# Fitting a minibinder to a DUF1844 surface

The binder covers a mostly helical surface on a DUF1844 domain-containing protein from Chloroflexota, where nonpolar side chains mingle with polar and charged ones. Every structure and change in binding described here comes from computational prediction rather than experiment.

Target sequence: MSEETSNGIISEDQAVELLALFVSSAQLLMHEPAHYGPLRLLTATERLSAMMLEKATEETRPFLELAIERIPQMHVQMSDVPAYKAGLEELNAAIGDCLVRRAGLEEGASQ

Starting binder, 87 residues: NKLYEIIQRYDNLNILVVIVFNPSADNDEKIDELDEFIDGYDELAEEAEELMEEDDDEEEDSLKMLLEWIESGKDYAEELKEEIESQ

Co-folded model of the target and the binder:
Amino acid sequence: MSEETSNGIISEDQAVELLALFVSSAQLLMHEPAHYGPLRLLTATERLSAMMLEKATEETRPFLELAIERIPQMHVQMSDVPAYKAGLEELNAAIGDCLVRRAGLEEGASQ
Amino acid sequence: NKLYEIIQRYDNLNILVVIVFNPSADNDEKIDELDEFIDGYDELAEEAEELMEEDDDEEEDSLKMLLEWIESGKDYAEELKEEIESQ
């Protein structure tokens, strides 16, 4: 059978690119001020969200769209710590809602 | 947005770590790559400073933070270069 990879939500190339980002960011953070950690993690979150968007299900898409829109806004305003923290709370609430929606779909899909 | 574009280009310079710790590259190759990354950091700093001179006061504090972030990355690249040269 052919080695087609069209069934994945992201390609292996995209996944390896993200792994490289995670590993290199961890190394750089050993040398950067600690408060840059959230920035590098949200960069990875935005990139993964963009990679996933094309094939995402309706349960996941609202979080992906929020991350893609809000993370750049949070980063251009990154010196405003209260606003950045509020953005983190918004993202955490959205991913929590996403996890709940996905848990409900998993129950329905088994039918 | 120009500020986010500079932030993204700064994030993309993270690949220097992958190149520098590649065991298949010799030290001259690593130094050449580090010089290119250092030039890249300088270019990004110049662009951020130019953007800060524009009328966009809303982004000034974030641009200052970005300049500090860029300088931190450049300092690390210079440390790596010195370490390699001492071998």
């Amino acid at each position: 059978m052919s080695e087609e990879t069209s069934n994945g939500i992201i390609s292996e190339d995209q996944a390896v690119e993200l792994l490289a980002l995670f590993v290199s960011s961890a190394q750089l953070l050993m040398h950067e001020p600690a408060h840059y950690g959230p920035l590098r993690l949200l960069t990875a979150t935005e990139r993964l969200s963009a990679m996933m968007l094309e094939k995402a299900t309706e349960e996941t898409r609202p979080f992906l769209e929020l991350a893609i829109e809000r993370i750049p806004q949070m980063h251009v305003q990154m010196s405003d710590v209260p606003a950045y923290k509020a953005g983190l709370e918004e993202l955490n609430a959205a991913i929590g809602d996403c996890l709940v929606r996905r848990a409900g779909l998993e129950e329905g899909a088994s039918q | 947005n120009k500020l986010y574009e500079i932030i993204q280009r700064y994030d993309n310079l993270n690949i220097l770590v992958v190149i520098v710790f590649n065991p298949s590259a010799d030290n001259d190759e690593k130094i050449d790559e580090l010089d290119e990354f250092i030039d890249g950091y300088d270019e990004l700093a110049e662009e951020a400073e130019e953007l800060m001179e524009e009328d966009d006061d809303e982004e000034e504090d974030s641009l200052k933070m970005l300049l500090e972030w860029i300088e931190s990355g450049k300092d690390y690249a210079e440390e790596l270069k010195e370490e390699i040269e001492s071998q």

The binder presents helices 1 and 3 to the target. They span the target's S24, Q27 and L28, a stretch from Y36 to R47, and a patch from P72 to S79. Each variant is compared with the incumbent, the best design so far. Edits always refer to the binder.

## Helix 3 and its partner, helix 1

The variant with I15N and W69Q is predicted to weaken binding. I15, on helix 1, has no steady contact, but W69, on helix 3, packs against the target's Y36, L39 and R40 and hydrogen-bonds to E32. Glutamine probably cannot replace that broad ring, though the new complex is too uncertain to inspect.

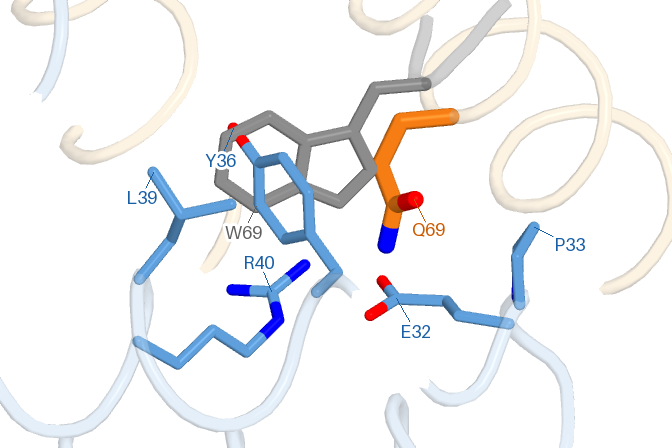
W69Q beside the target's E32, Y36, L39 and R40, with the old side chain gray, the new one orange and target residues blue. Throughout, dashed lines are the polar contacts of just the one model drawn; a bond that most other predictions lack is treated as absent in the text.

Pairing I15N with the loop edit E59Y is also expected to give a weaker binder. Neither original residue holds the target steadily, and no reliable placement emerges, so contacts offer no explanation. Asparagine is poor at forming helices, which may matter in both I15N variants.

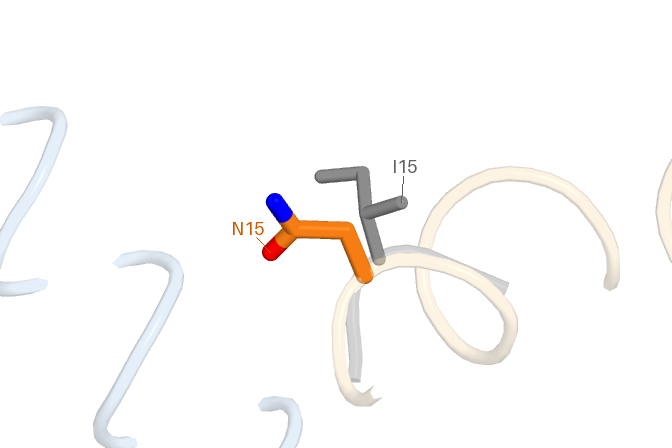
I15N, with no target residue near enough to draw.

## Helix 1 along the target's T43, R47 and V76

L3F with Q8S, both on helix 1, is predicted to be damaging. In the incumbent, L3 rests on the target's V76 and Q8 hydrogen-bonds to R47. Phenylalanine may crowd the first site or serine fall short of the second, but the binder's position is too doubtful to tell.

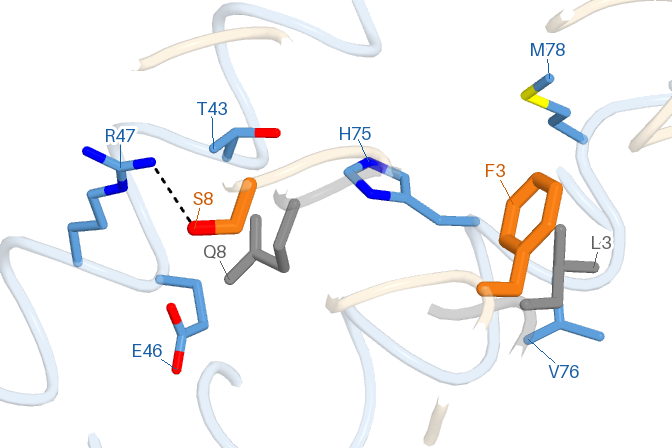
L3F and Q8S near the target's T43, R47, H75 and V76.

Combining N12D with E59Y is predicted to weaken binding. N12, on helix 1, hydrogen-bonds to the target's R47, which aspartate should suit chemically. No dependable complex appears, however, and the loss remains unexplained.

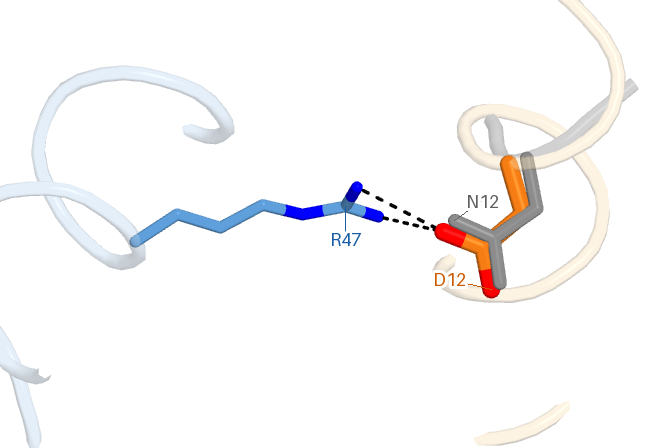
N12D beside the target's R47.

Y4W with S72E is expected to make a weaker binder. On helix 1, Y4 lies against the target's P72 and H75, while the binder's S72, on helix 3, grazes H31, E32 and P33. Without a trustworthy model, a bulkier ring and an acid near E32 are both plausible causes.

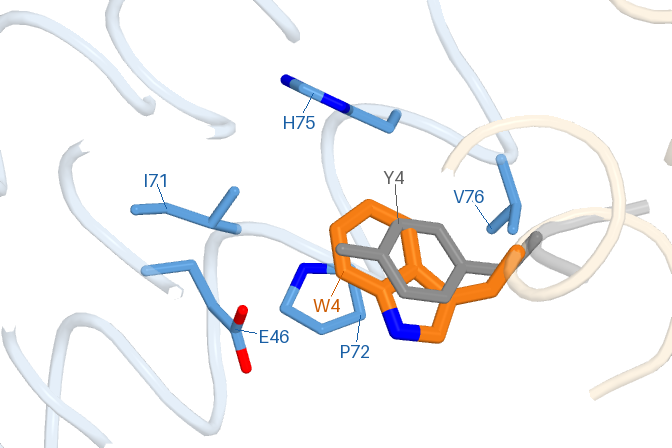
Y4W among the target's E46, P72, H75 and V76.

L3I together with D11V is predicted to be damaging. L3 contacts the target's V76, while D11, on helix 1, makes a salt bridge with R40 and a hydrogen bond to T43. The variant cannot be placed with confidence, but valine can make neither polar interaction.

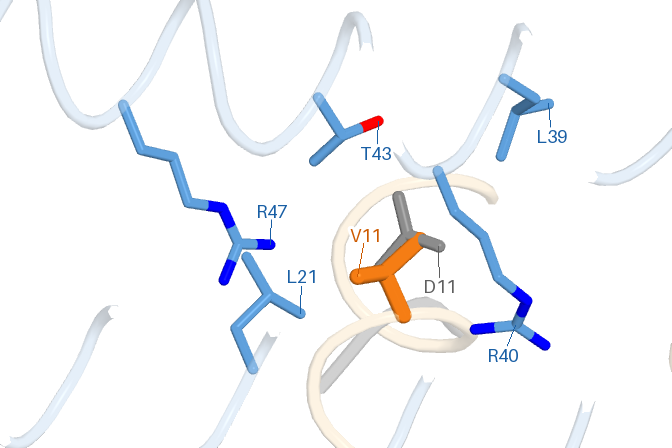
D11V near the target's L39, R40 and T43.

With E68D as its partner, L3I is predicted to be tolerated, leaving binding about the same. Isoleucine still packs on the target's V76. On helix 3, D68 hydrogen-bonds to Y36, which E68 only brushed, while the binder's Y10 and N14 lose hydrogen bonds. This points toward D11V as the previous variant's problem, without proving it.

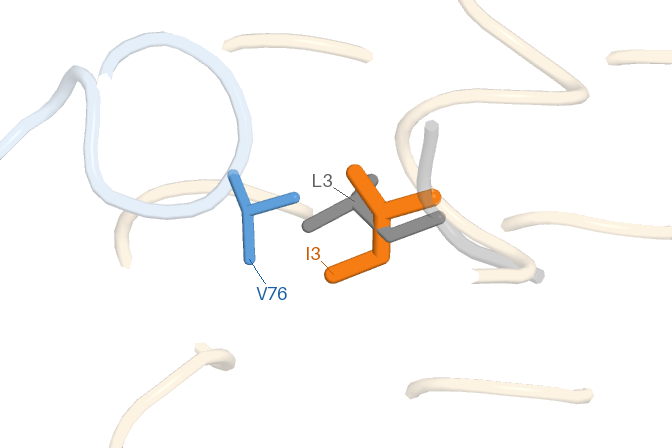
L3I against the target's V76.

Q8I and Y10H, both on helix 1, are predicted to strengthen binding. Surprisingly, each gives up a hydrogen bond, Q8's to the target's R47 and Y10's to E32. I8 finds no steady partner, and H10 only skims R40. Elsewhere, the binder's N14 gains a hydrogen bond to S25 and W69 packs against E32, so the benefit may be indirect. Both edits enter the incumbent.

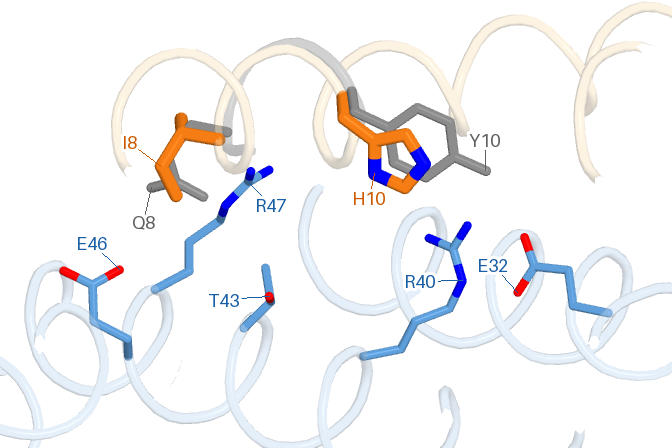
Y10H and Q8I near the target's E32, R40, T43 and R47.

I7S with H10W is expected to produce a much weaker binder. I7, on helix 1, packs on the target's H75, whereas H10 has only its slight contact with R40. Serine removes nonpolar surface and tryptophan adds bulk. Either could matter, and the prediction settles on no clear arrangement.

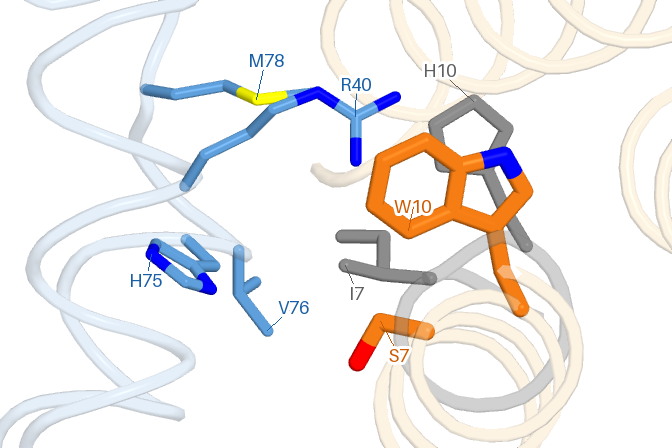
H10W and I7S near the target's R40, H75, V76 and M78.

## The rim and center of the interface

I15V with D61S leaves predicted binding essentially unchanged. Valine, like isoleucine, just brushes the target's A20 and S24, and position 61, on helix 3, stays in marginal contact with S79. These peripheral sites appear to accept modest changes, and the incumbent stands.

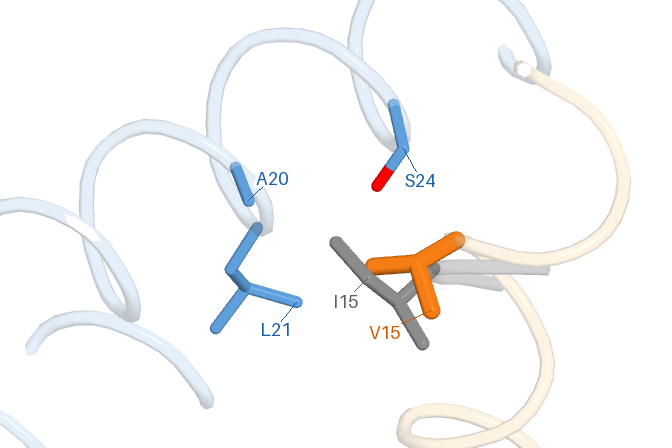
I15V beside the target's A20, L21 and S24.

N1S with W69Q is predicted to weaken binding greatly. N1, at the binder's tip, scarcely reaches the target's V76, but W69 now packs against E32, Y36, L39, R40 and M78. Both W69Q variants lack a credible bound structure, suggesting that the tryptophan is an anchor, although it is never edited alone.

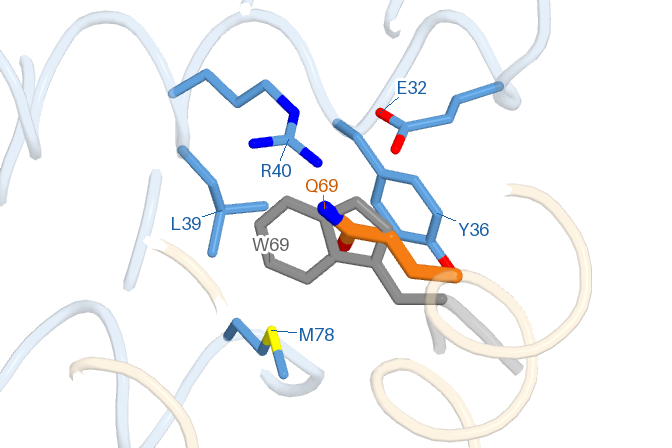
W69Q among the target's E32, Y36, L39, R40 and M78.

## Helix 1 opposite the target's arginines

D11E with N12D is predicted to be advantageous. E11 keeps the hydrogen bond and packing with the target's T43 but loses the salt bridge to R40. D12 turns a hydrogen bond with R47 into a salt bridge, a natural pairing of opposite charges. The binder's I7 also gains packing on M78. Both edits are carried forward. Since N12D earlier appeared in a loss, its effect may depend on the surrounding sequence.

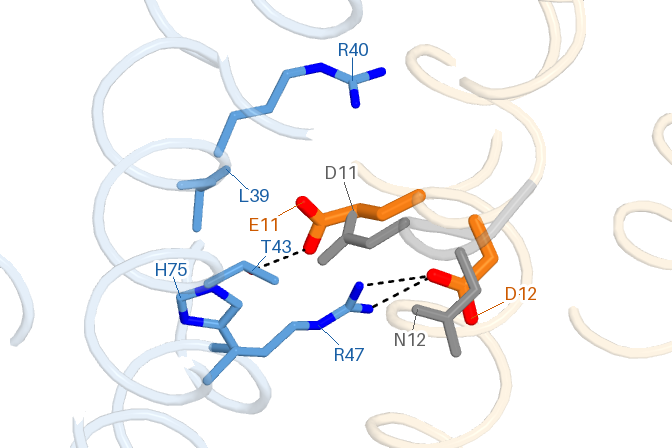
D11E and N12D facing the target's R40, T43 and R47.

E11D with L66K is expected to give a far weaker binder. D11 keeps the contacts with the target's T43, and K66, on helix 3, packs on M78, which leucine hardly reached. However, the binder's Y4, I7 and N14 lose packing on H75, M78 and S24, respectively. The shorter acid or a charge replacing leucine may unsettle the fit, and this pair cannot separate them.

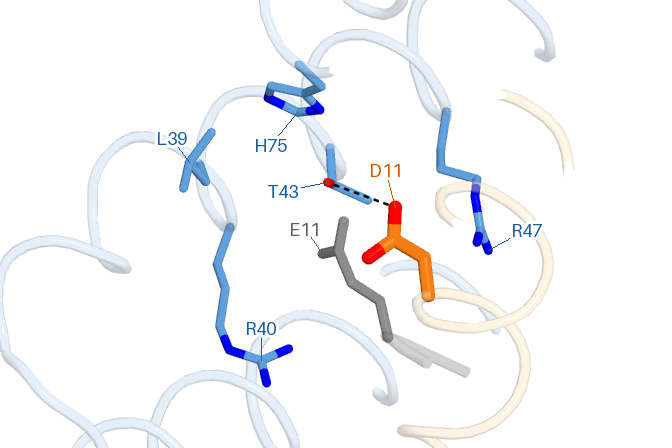
E11D near the target's L39, R40, T43 and R47.

## Around the target's S24, Q27 and L28

F21Y with Y76Q is predicted to weaken binding. On helix 1, Y21 packs on the target's Q27 just as phenylalanine does. On helix 3, Q76 retains contact with H31 but loses tyrosine's packing on L28 and hydrogen bond to Q27. The binder's N14 also loses its bond to S24. Removing the ring at position 76 seems the likelier cause.

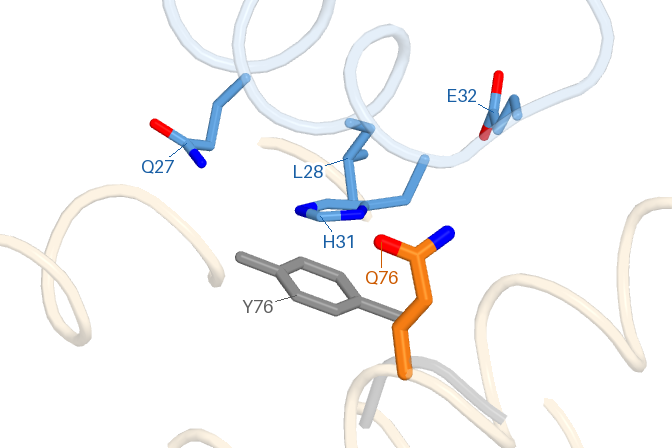
Y76Q beside the target's Q27, L28, H31 and E32.

N14S with E59Y is expected to make a stronger binder. On helix 1, the smaller S14 preserves the hydrogen bond and packing with the target's S24 and adds contact with L28. In the loop, Y59 lies against V76 and Q77, where glutamate only grazed V76. Both edits join the incumbent. E59Y also featured in two losses, so its value may depend on context.

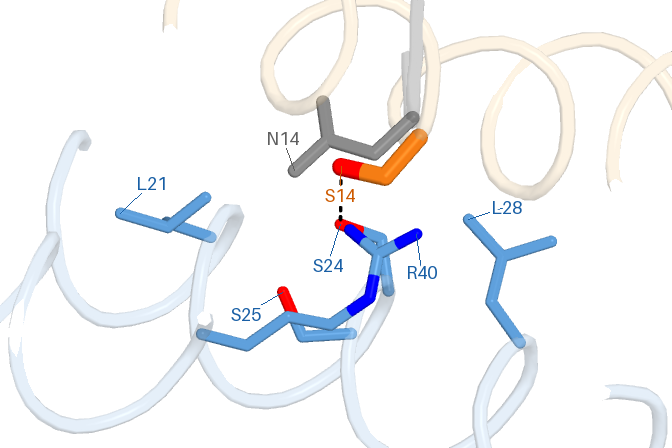
N14S near the target's L21, S24, S25 and L28.

E11Q with S72K is predicted to be highly damaging. Q11 keeps its contacts with the target's R40 and T43 and adds Y36, while K72 packs on P33, which serine only skirted. Yet the binder's V17 loses packing on Q27 and L28, and S62 loses a backbone hydrogen bond to S79. Neutralizing an acid beside R40 may be costly, or lysine may displace the helix.

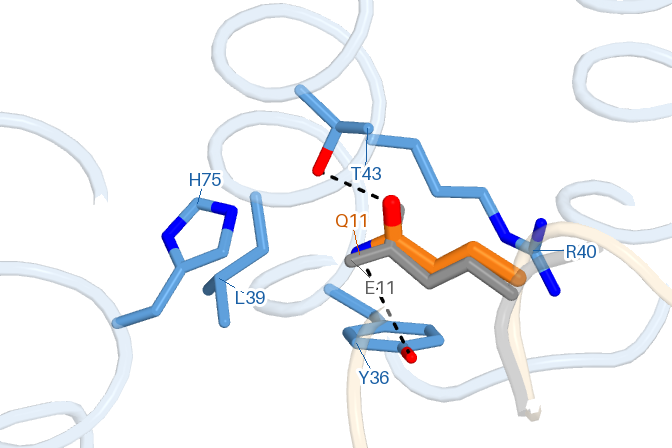
E11Q among the target's Y36, L39, R40 and T43.

V17A with Y59F is predicted to weaken binding. V17, on helix 1, fills space against the target's S24, Q27 and L28, whereas alanine only just reaches L28. F59 keeps V76 but loses Q77, and the binder's Y76 loses its contacts with Q27 and L28. Both edits trim side chains, and either may loosen the fit.

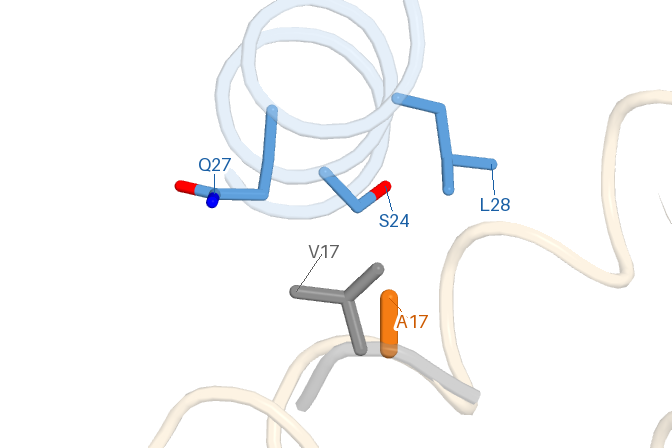
V17A facing the target's S24, Q27 and L28.

## What this surface asks of a binder

The best design carries Q8I, Y10H, D11E, N12D, N14S and E59Y. It is expected to be a much stronger binder than the starting design, and its interface is confidently modelled.

Final binder: NKLYEIIIRHEDLSILVVIVFNPSADNDEKIDELDEFIDGYDELAEEAEELMEEDDDEYEDSLKMLLEWIESGKDYAEELKEEIESQ

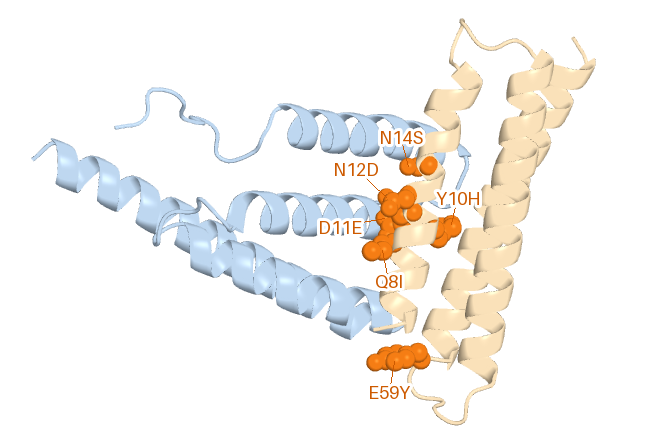
The whole final complex, with the target pale blue, the binder pale orange and side chains that differ from the start as orange spheres.

Because edits always come in pairs, individual preferences are inferences. The predictions favor a large aromatic at binder position 69, with tryptophan covering the target's Y36, L39, R40 and M78. Nearby, they favor acids on helix 1: E11 against R40 and T43, and D12 paired with R47. The binder's I8 ends up packing on T43 as well.

Around the target's S24, Q27 and L28, the favored combination is a small hydrogen-bonding S14, a nonpolar V17 and the rings of F21 and Y76. Across the target's P72 to S79, it is aliphatic side chains at binder positions 3 and 7 and tyrosines at 4 and 59. The binder's S62 and M65, never edited, add hydrogen bonds and packing there.

The predictions argue against replacing W69 or Y76 with glutamine, shrinking I7 or V17, removing the acid at position 11, and placing asparagine at 15 or charged residues at 66 or 72. They favor preserving the fit across the whole surface, since a new local contact can accompany larger losses elsewhere.